# Fitting a nanobody to a fungal bromodomain

An asparagine in a loop just past a helix is the landmark of this site, since bromodomains typically use such a residue to recognize acetylated lysine. The target is a bromo domain-containing protein from Mucorineae, possibly just one domain of it, and the binder is a nanobody.

Target sequence: MGQLRKRCAAFLDIVQEDIYPLYYKIIKKPICMRDIKKRIYSGYYKSIEEFQSDFHLMFENAKAFNEESSTVYKDAEGLKVIQNYNTKK

Starting nanobody: QVQLQESGGGLVQAGGSLRLSCAASGSISGFNPGGWYRQAPGKQRELVAAIGARGITYYANSVKGRFTISRDNAANTVYLQMNSLKPEDTAVYYCNVALFRSLSNIPAYWGQGTQVTVSS

Computed backbone of the complex, before any changes:
């Protein structure tokens, strides 16, 4: 359980568009952990499926932007496995 | 260490074509996403085209349909094919490659720039 927070560090915050516009031109729906946390606290999610969808979007963005060999790609794959395990019924 | 070497710029008549190359060298293989920026005299640097993993691309509206970005991962090289060039495309073109450490920490490498001059 504490390992999820440490593996999430690469996704906690997102660089602003004015600082790095290339990312925002490639990634159409940018999202980070802080965005998801804000949505949780505001009651944005109506179902667990909507919540899972945002996590999956965040992981897919990392895979769309970064090569398979990169640390961020590998972190996204690892978090995806943990998230699927923790959400099975 | 990553170093970027641009080439392919020069003087060309309006309607002509140029192909810019950005070769990466150093101790790494495989690249993070890359792009081409340009800066015309008296203007701010603007992103012209970008390519991410899996070949996802972006083009500025001013060049869409005329420019094509591509990548040869085996050669560690990013290309910009520029067709139907206009005098408005005159600028110094810069290659950029991002080292993506995290969503909040994306250091980037820049080339020295290559001049493209399109005469009418």
């Amino acid at each position: 359980m504490g390992q999820l927070r440490k593996r999430c560090a690469a996704f906690l915050d997102i660089v602003q568009e004015d600082i790095y516009p290339l990312y925002y031109k490639i990634i159409k729906k940018p999202i980070c952990m802080r965005d998801i946390k804000k949505r949780i606290y505001s009651g944005y999610y109506k179902s667990i499926e909507e919540f899972q969808s945002d996590f999956h979007l965040m992981f897919e963005n990392a895979k769309a932007f970064n090569e398979e060999s990169s640390t961020v790609y590998k972190d996204a794959e690892g978090l995806k496995v943990i998230q699927n395990y923790n959400t099975k019924k | 260490q990553v170093q970027l070497q641009e080439s392919g710029g020069g003087l060309v008549q309006a309607g002509g074509s140029l192909r810019l190359s950005c070769a990466a060298s150093g101790s790494i293989s495989g690249f993070n996403p890359g792009g081409w920026y340009r800066q015309a005299p008296g203007k701010q640097r603007e992103l012209v085209a970008a390519i991410g993993a899996r070949g996802i691309t972006y083009y500025a509206n001013s060049v869409k349909g005329r420019f094509t970005i591509s990548r040869d991962n085996a050669a560690n090289t990013v290309y910009l094919q520029m067709n139907s060039l206009k005098p408005e495309d005159t600028a110094v073109y810069y290659c950029n490659v991002a080292l993506f450490r995290s969503l909040s920490n994306i250091p980037a490498y820049w080339g020295q720039g290559t001049q493209v001059t399109v005469s009418s």

Every structure here, and every gain, loss or tie, is a computed estimate rather than a measurement. Numbering runs sequentially along each chain, with no antibody scheme, making the landmark the target's Asn66. Each round makes its swaps in the incumbent, the best nanobody so far. The starting design cannot be placed reliably on the target.

Round 1. How does arginine in place of Ile56, in CDR2, change binding? Prediction: it leaves binding about as it is. The variant does settle into a position, with arginine lying against the target's Ile26 and hydrogen bonding to its backbone, but the starting design remains the incumbent.

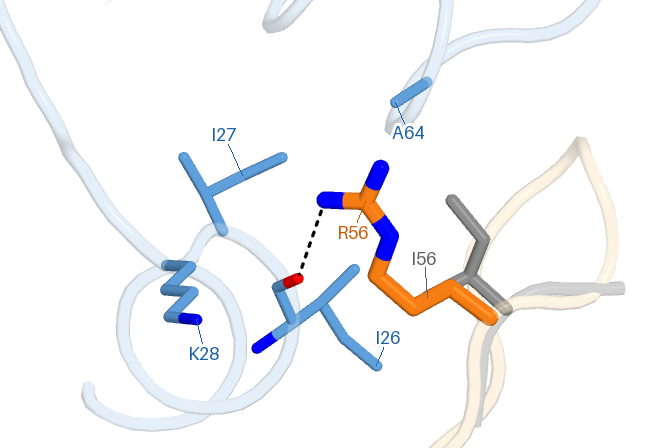
Arginine (orange) in place of Ile56 (gray), with target residues Ile26, Ile27, Lys28 and Ala64 in blue. Here and below, any dashes link polar atoms that lie close in one sampled model; the text goes by what most predictions agree on, which may be fewer bonds.

Round 2. Does arginine in place of Phe100, in CDR3, leave binding intact? Prediction: no, it impairs binding. Neither version docks convincingly, so there are no contacts to explain the loss.

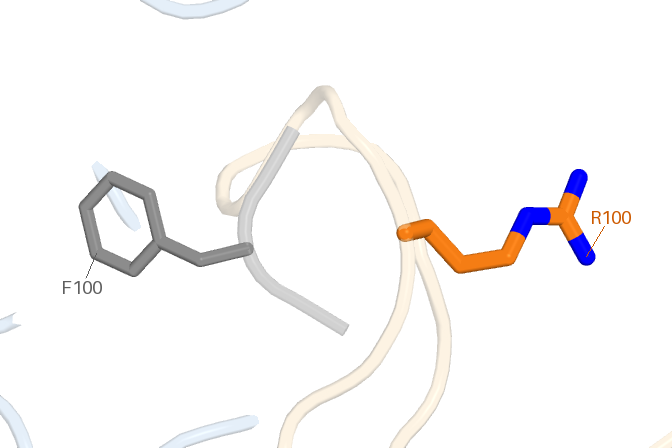
Arginine in place of Phe100, with the old binder laid onto the new pose and no target residue close enough to draw.

Round 3. Which binds more tightly, the incumbent or a variant with methionine in place of Phe100? Prediction: the variant. The nanobody now has a defined position, with methionine nestled against the target's Tyr23, Phe65 and Val72. A flexible nonpolar chain may fit this hydrophobic patch better than a rigid ring or a charged group. Met100 is carried forward.

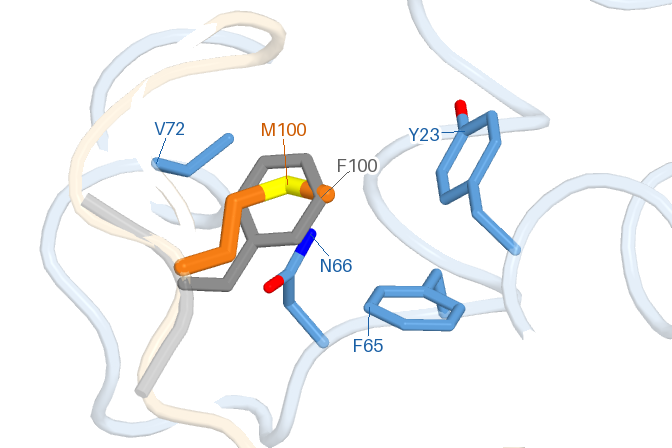
Methionine in place of Phe100, with target residues Tyr23, Phe65, Asn66 and Val72.

Round 4. What does threonine in place of Ser104, in CDR3, do to binding? Prediction: it erodes binding. Both residues rest on the target's Asp13 and Ile14, so the contacts leave the loss unexplained. Serine stays.

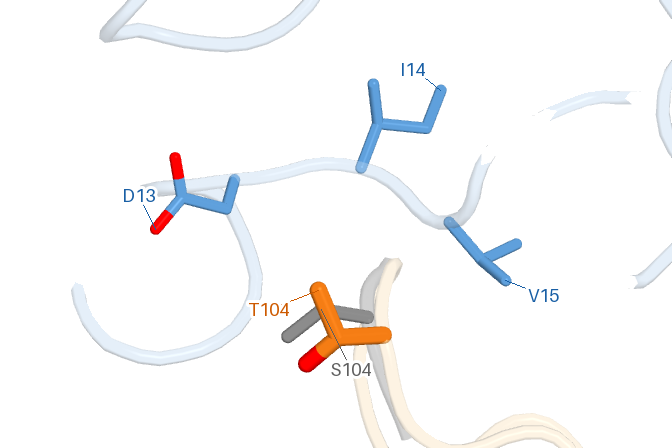
Threonine in place of Ser104, with target residues Asp13, Ile14 and Val15.

Round 5. Does binding hold up with valine in place of Ile56? Prediction: yes, it is essentially untouched. Isoleucine leans on the target's Ala64, whereas the shorter valine only grazes Ile26, suggesting that neither contact matters much. The incumbent stands.

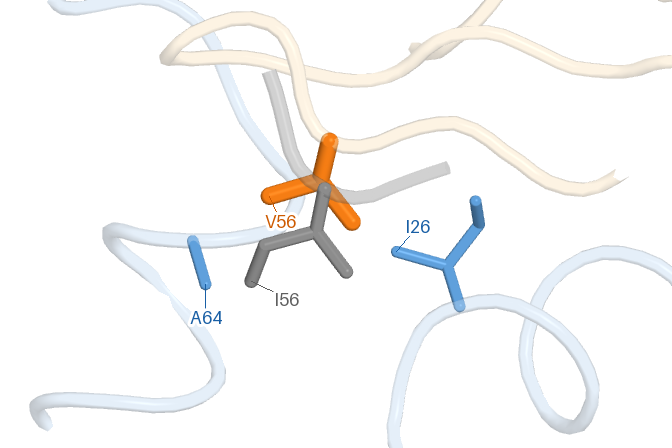
Valine in place of Ile56, with target residues Ile26 and Ala64.

Round 6. With glutamine in place of Leu103, in CDR3, does the variant or the incumbent bind more tightly? Prediction: the incumbent. Leucine sits among the target's Phe11, Ile14, Tyr23 and Cys32, while its backbone hydrogen bonds to the backbones of Ala10 and Val15. With glutamine, reliable docking is lost, plausibly because a polar amide suits these greasy surroundings poorly.

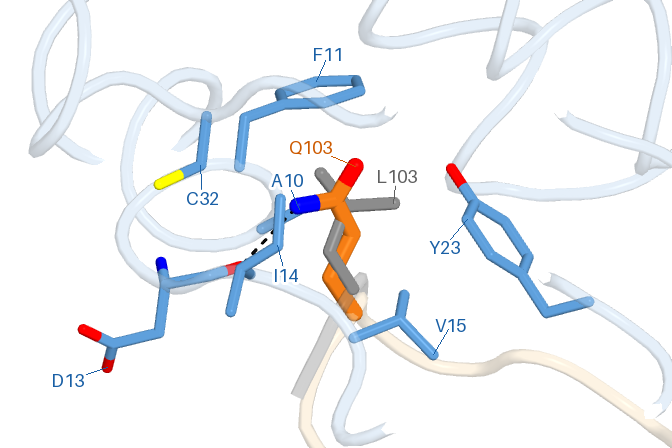
Glutamine in place of Leu103, with target residues including Phe11, Ile14, Tyr23 and Cys32.

Round 7. How does isoleucine in place of Met100 affect binding? Prediction: it erodes binding severely. Methionine's fit against the target's Tyr23, Phe65 and Val72 gives way to an uncertain placement. Isoleucine is also nonpolar, so shape probably matters here, favoring an unbranched chain. Methionine stays.

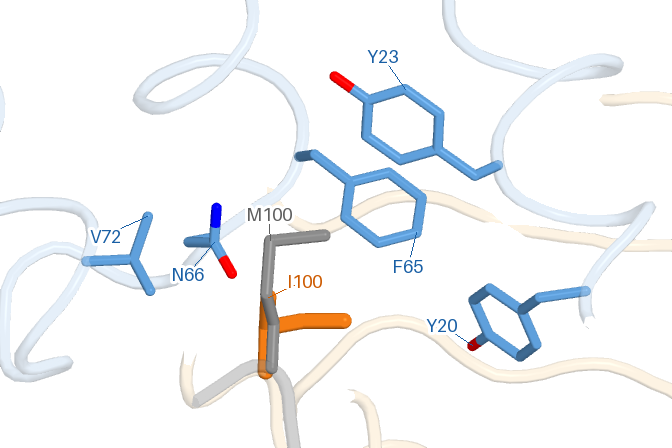
Isoleucine in place of Met100, with target residues including Tyr23, Phe65 and Val72.

Round 8. Does methionine in place of Ala50, in CDR2, preserve binding? Prediction: no, it greatly impairs binding. Alanine's methyl group meets the target's Leu22, and the variant finds no dependable position. There may be no room for a longer chain, and alanine is retained.

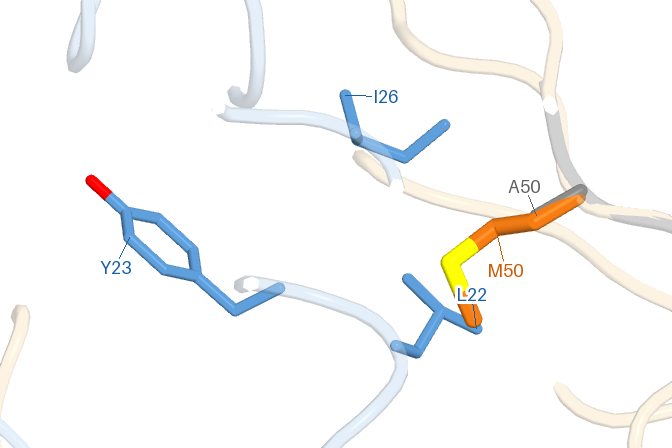
Methionine in place of Ala50, laid onto the earlier design's pose, with target residues Leu22, Tyr23 and Ile26.

Round 9. Which holds the target more tightly, the incumbent or a variant with glutamine in place of Ala108, in CDR3? Prediction: the variant. Alanine makes no consistent contact, while glutamine reaches the target's Tyr20. Its extra length seems to bridge a gap, and Gln108 joins the incumbent.

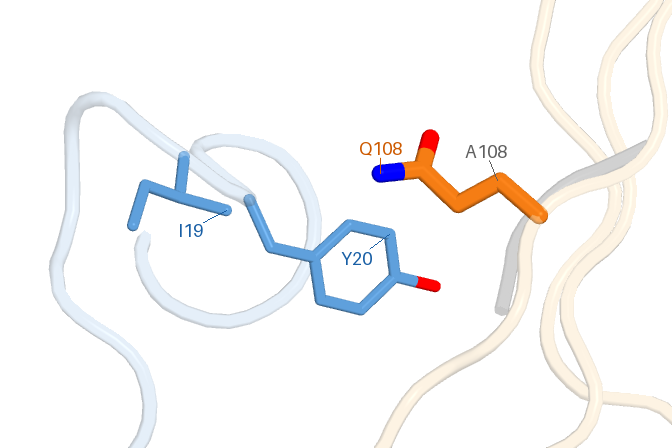
Glutamine in place of Ala108, with target residues Ile19 and Tyr20.

Round 10. What happens to binding with isoleucine in place of Leu103? Prediction: it falls sharply. The backbone hydrogen bonds survive, but the residue trades contact with the target's Tyr23 for Asp13. Since these side chains are isomers, the branch nearer the backbone is the likely problem. Leucine stays.

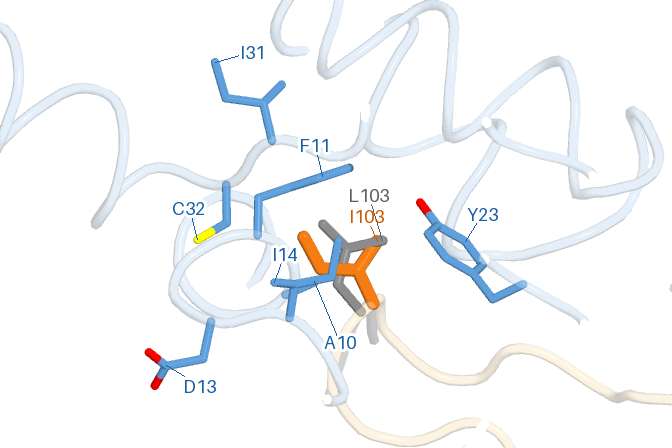
Isoleucine in place of Leu103, with target residues including Phe11, Asp13, Ile14 and Tyr23.

Round 11. Does phenylalanine in place of Ser104 leave binding intact? Prediction: no, it impairs binding badly. Serine fits against the target's Asp13 and Ile14, but the variant cannot be placed with confidence. Together with the threonine result, this suggests a cramped spot, so serine remains.

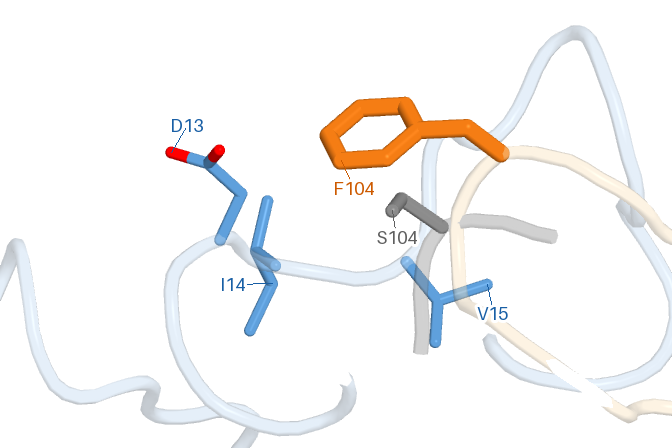
Phenylalanine in place of Ser104, with target residues Asp13, Ile14 and Val15.

Round 12. Given phenylalanine in place of Ile106, in CDR3, is the variant or the incumbent the tighter binder? Prediction: the incumbent. Either side chain touches the target's Val15 and Tyr20, but in the variant the binder's Met100 loses contact with the target's Asn66. The larger ring may nudge the loop out of position.

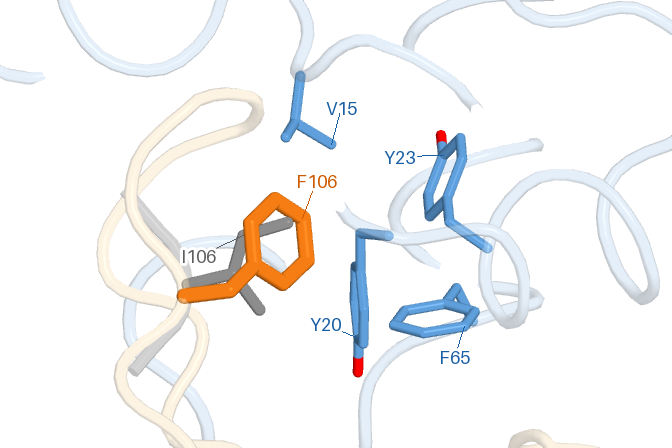
Phenylalanine in place of Ile106, with target residues Val15, Tyr20, Tyr23 and Phe65.

Round 13. How does isoleucine in place of Ala50 change binding? Prediction: it weakens binding greatly. Alanine now touches the target's Leu22 and Ile26, and isoleucine adds Lys25. Meanwhile the binder's Leu47 loses that lysine, and its Asn73 gains a hydrogen bond to the target's Glu67. As with methionine, bulk here probably disturbs how the nanobody sits. Alanine stays.

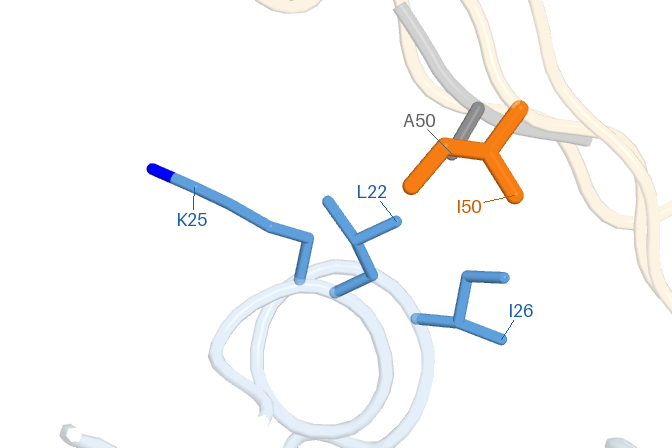
Isoleucine in place of Ala50, with target residues Leu22, Lys25 and Ile26.

Round 14. Is binding preserved with tyrosine in place of Arg101, in CDR3? Prediction: yes, essentially unchanged. Both only brush the target's Ala10 and Val72. The binder's Arg54 and Leu103 lose touch with the target's Ala64 and Cys32, respectively, at no evident cost. The incumbent keeps arginine.

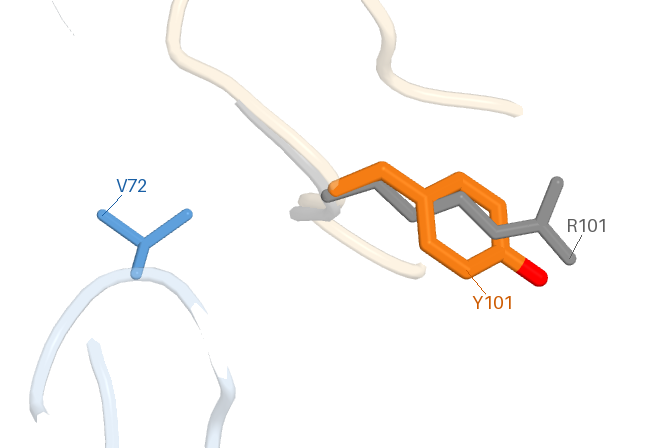
Tyrosine in place of Arg101, with target residue Val72.

Round 15. Which binds more tightly, the incumbent or a variant with valine in place of Gly52, in CDR2? Prediction: the variant. Glycine hardly reaches the target's Ile26, whereas valine presses against Leu22, Ile26 and Phe65. This nonpolar packing apparently outweighs losses elsewhere: the binder's Leu47 and Ala50 part from the target's Lys25 and Ile26, and its Arg54 loses a salt bridge to the target's Glu60. Val52 is kept.

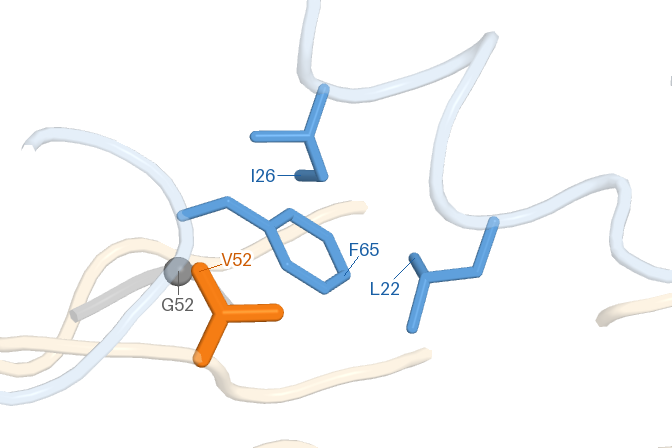
Valine in place of Gly52, with target residues Leu22, Ile26 and Phe65.

Round 16. What do threonine in place of Gly34, in CDR1, and arginine in place of Ile56 together do to binding? Prediction: they boost it. Threonine skims the target's Leu22, where glycine had no stable contact. Arginine rests on the target's Ile26, where isoleucine only grazed Ile26 and Ala64. The binder's Leu47 and Tyr58 pick up the target's Lys25 and Ile26, while its Asn32 and Pro33 let go of the target's Glu67 and Leu22. Arginine alone was neutral on the starting design, but neither swap is tested singly on this incumbent, so the credit belongs to the pair. Both are carried forward.

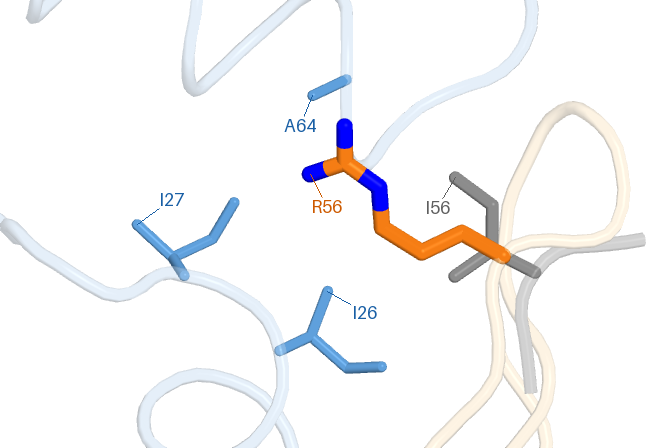
Arginine in place of Ile56, with target residues Ile26, Ile27 and Ala64.

Round 17. Do arginine in place of Asn105 and proline in place of Ile106, both in CDR3, leave binding intact? Prediction: no, they impair it. Position 105 makes no lasting contact either way, and proline keeps the target's Val15 but loses Tyr20. The binder's Leu103 gains the target's Tyr23, while its Tyr58 and Ser104 lose the target's Ile26 and Ile14. Lost packing or a stiffer loop could be responsible, though the swaps cannot be judged separately. Neither is kept.

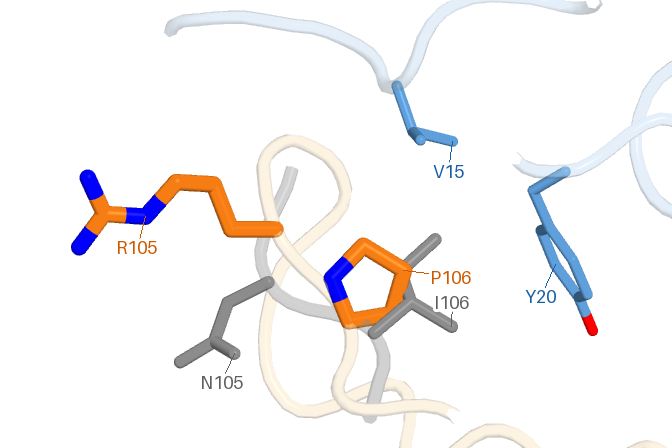
Arginine in place of Asn105 and proline in place of Ile106, with target residues Val15 and Tyr20.

The best design overall comes from round 16. It carries Thr34, Val52, Arg56, Met100 and Gln108, has a confidently modelled interface, and is predicted to bind far better than the start.

Final nanobody: QVQLQESGGGLVQAGGSLRLSCAASGSISGFNPTGWYRQAPGKQRELVAAIVARGRTYYANSVKGRFTISRDNAANTVYLQMNSLKPEDTAVYYCNVALMRSLSNIPQYWGQGTQVTVSS

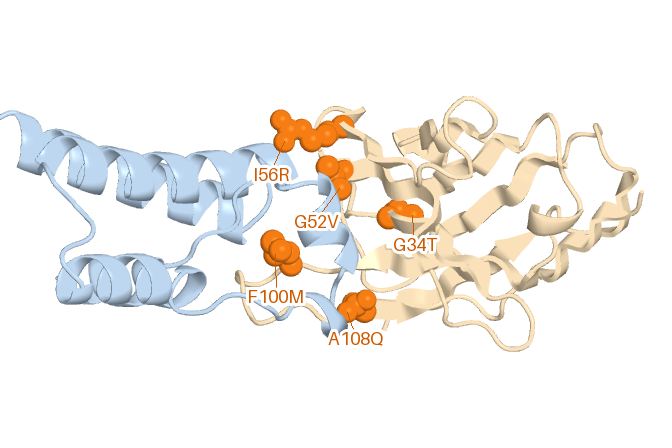
The final complex, with the target pale blue, the binder pale orange and side chains that differ from the start as orange spheres.

So what does this target want? In CDR3, the predictions favor precisely shaped nonpolar side chains: Met100 against the target's Tyr23 and Phe65, Leu103 against its Phe11 and Ile14, and Ile106 against its Val15 and Tyr20. Leu103 also pairs with the target's backbone, while Gln108 reaches the target's Tyr20 and hydrogen bonds to the backbone of its Ile19.

In CDR2, they favor a compact hydrophobic residue, Val52, on the target's Ile26 and Phe65, and Arg56 when accompanied by Thr34 in CDR1. Polar contacts, untested by any swap, surround the landmark asparagine. The binder's Ala53 and Arg54 hydrogen bond to the target's backbone there, and framework Arg71 forms a salt bridge with the target's Glu67.

The predictions also favor keeping the binder's Ala50 and Ser104 small. They argue against phenylalanine, arginine or isoleucine at 100, glutamine or isoleucine at 103, phenylalanine at 106, and the pairing of Arg105 with Pro106. On this surface, a hydrophobic side chain is expected to help only where its shape fits.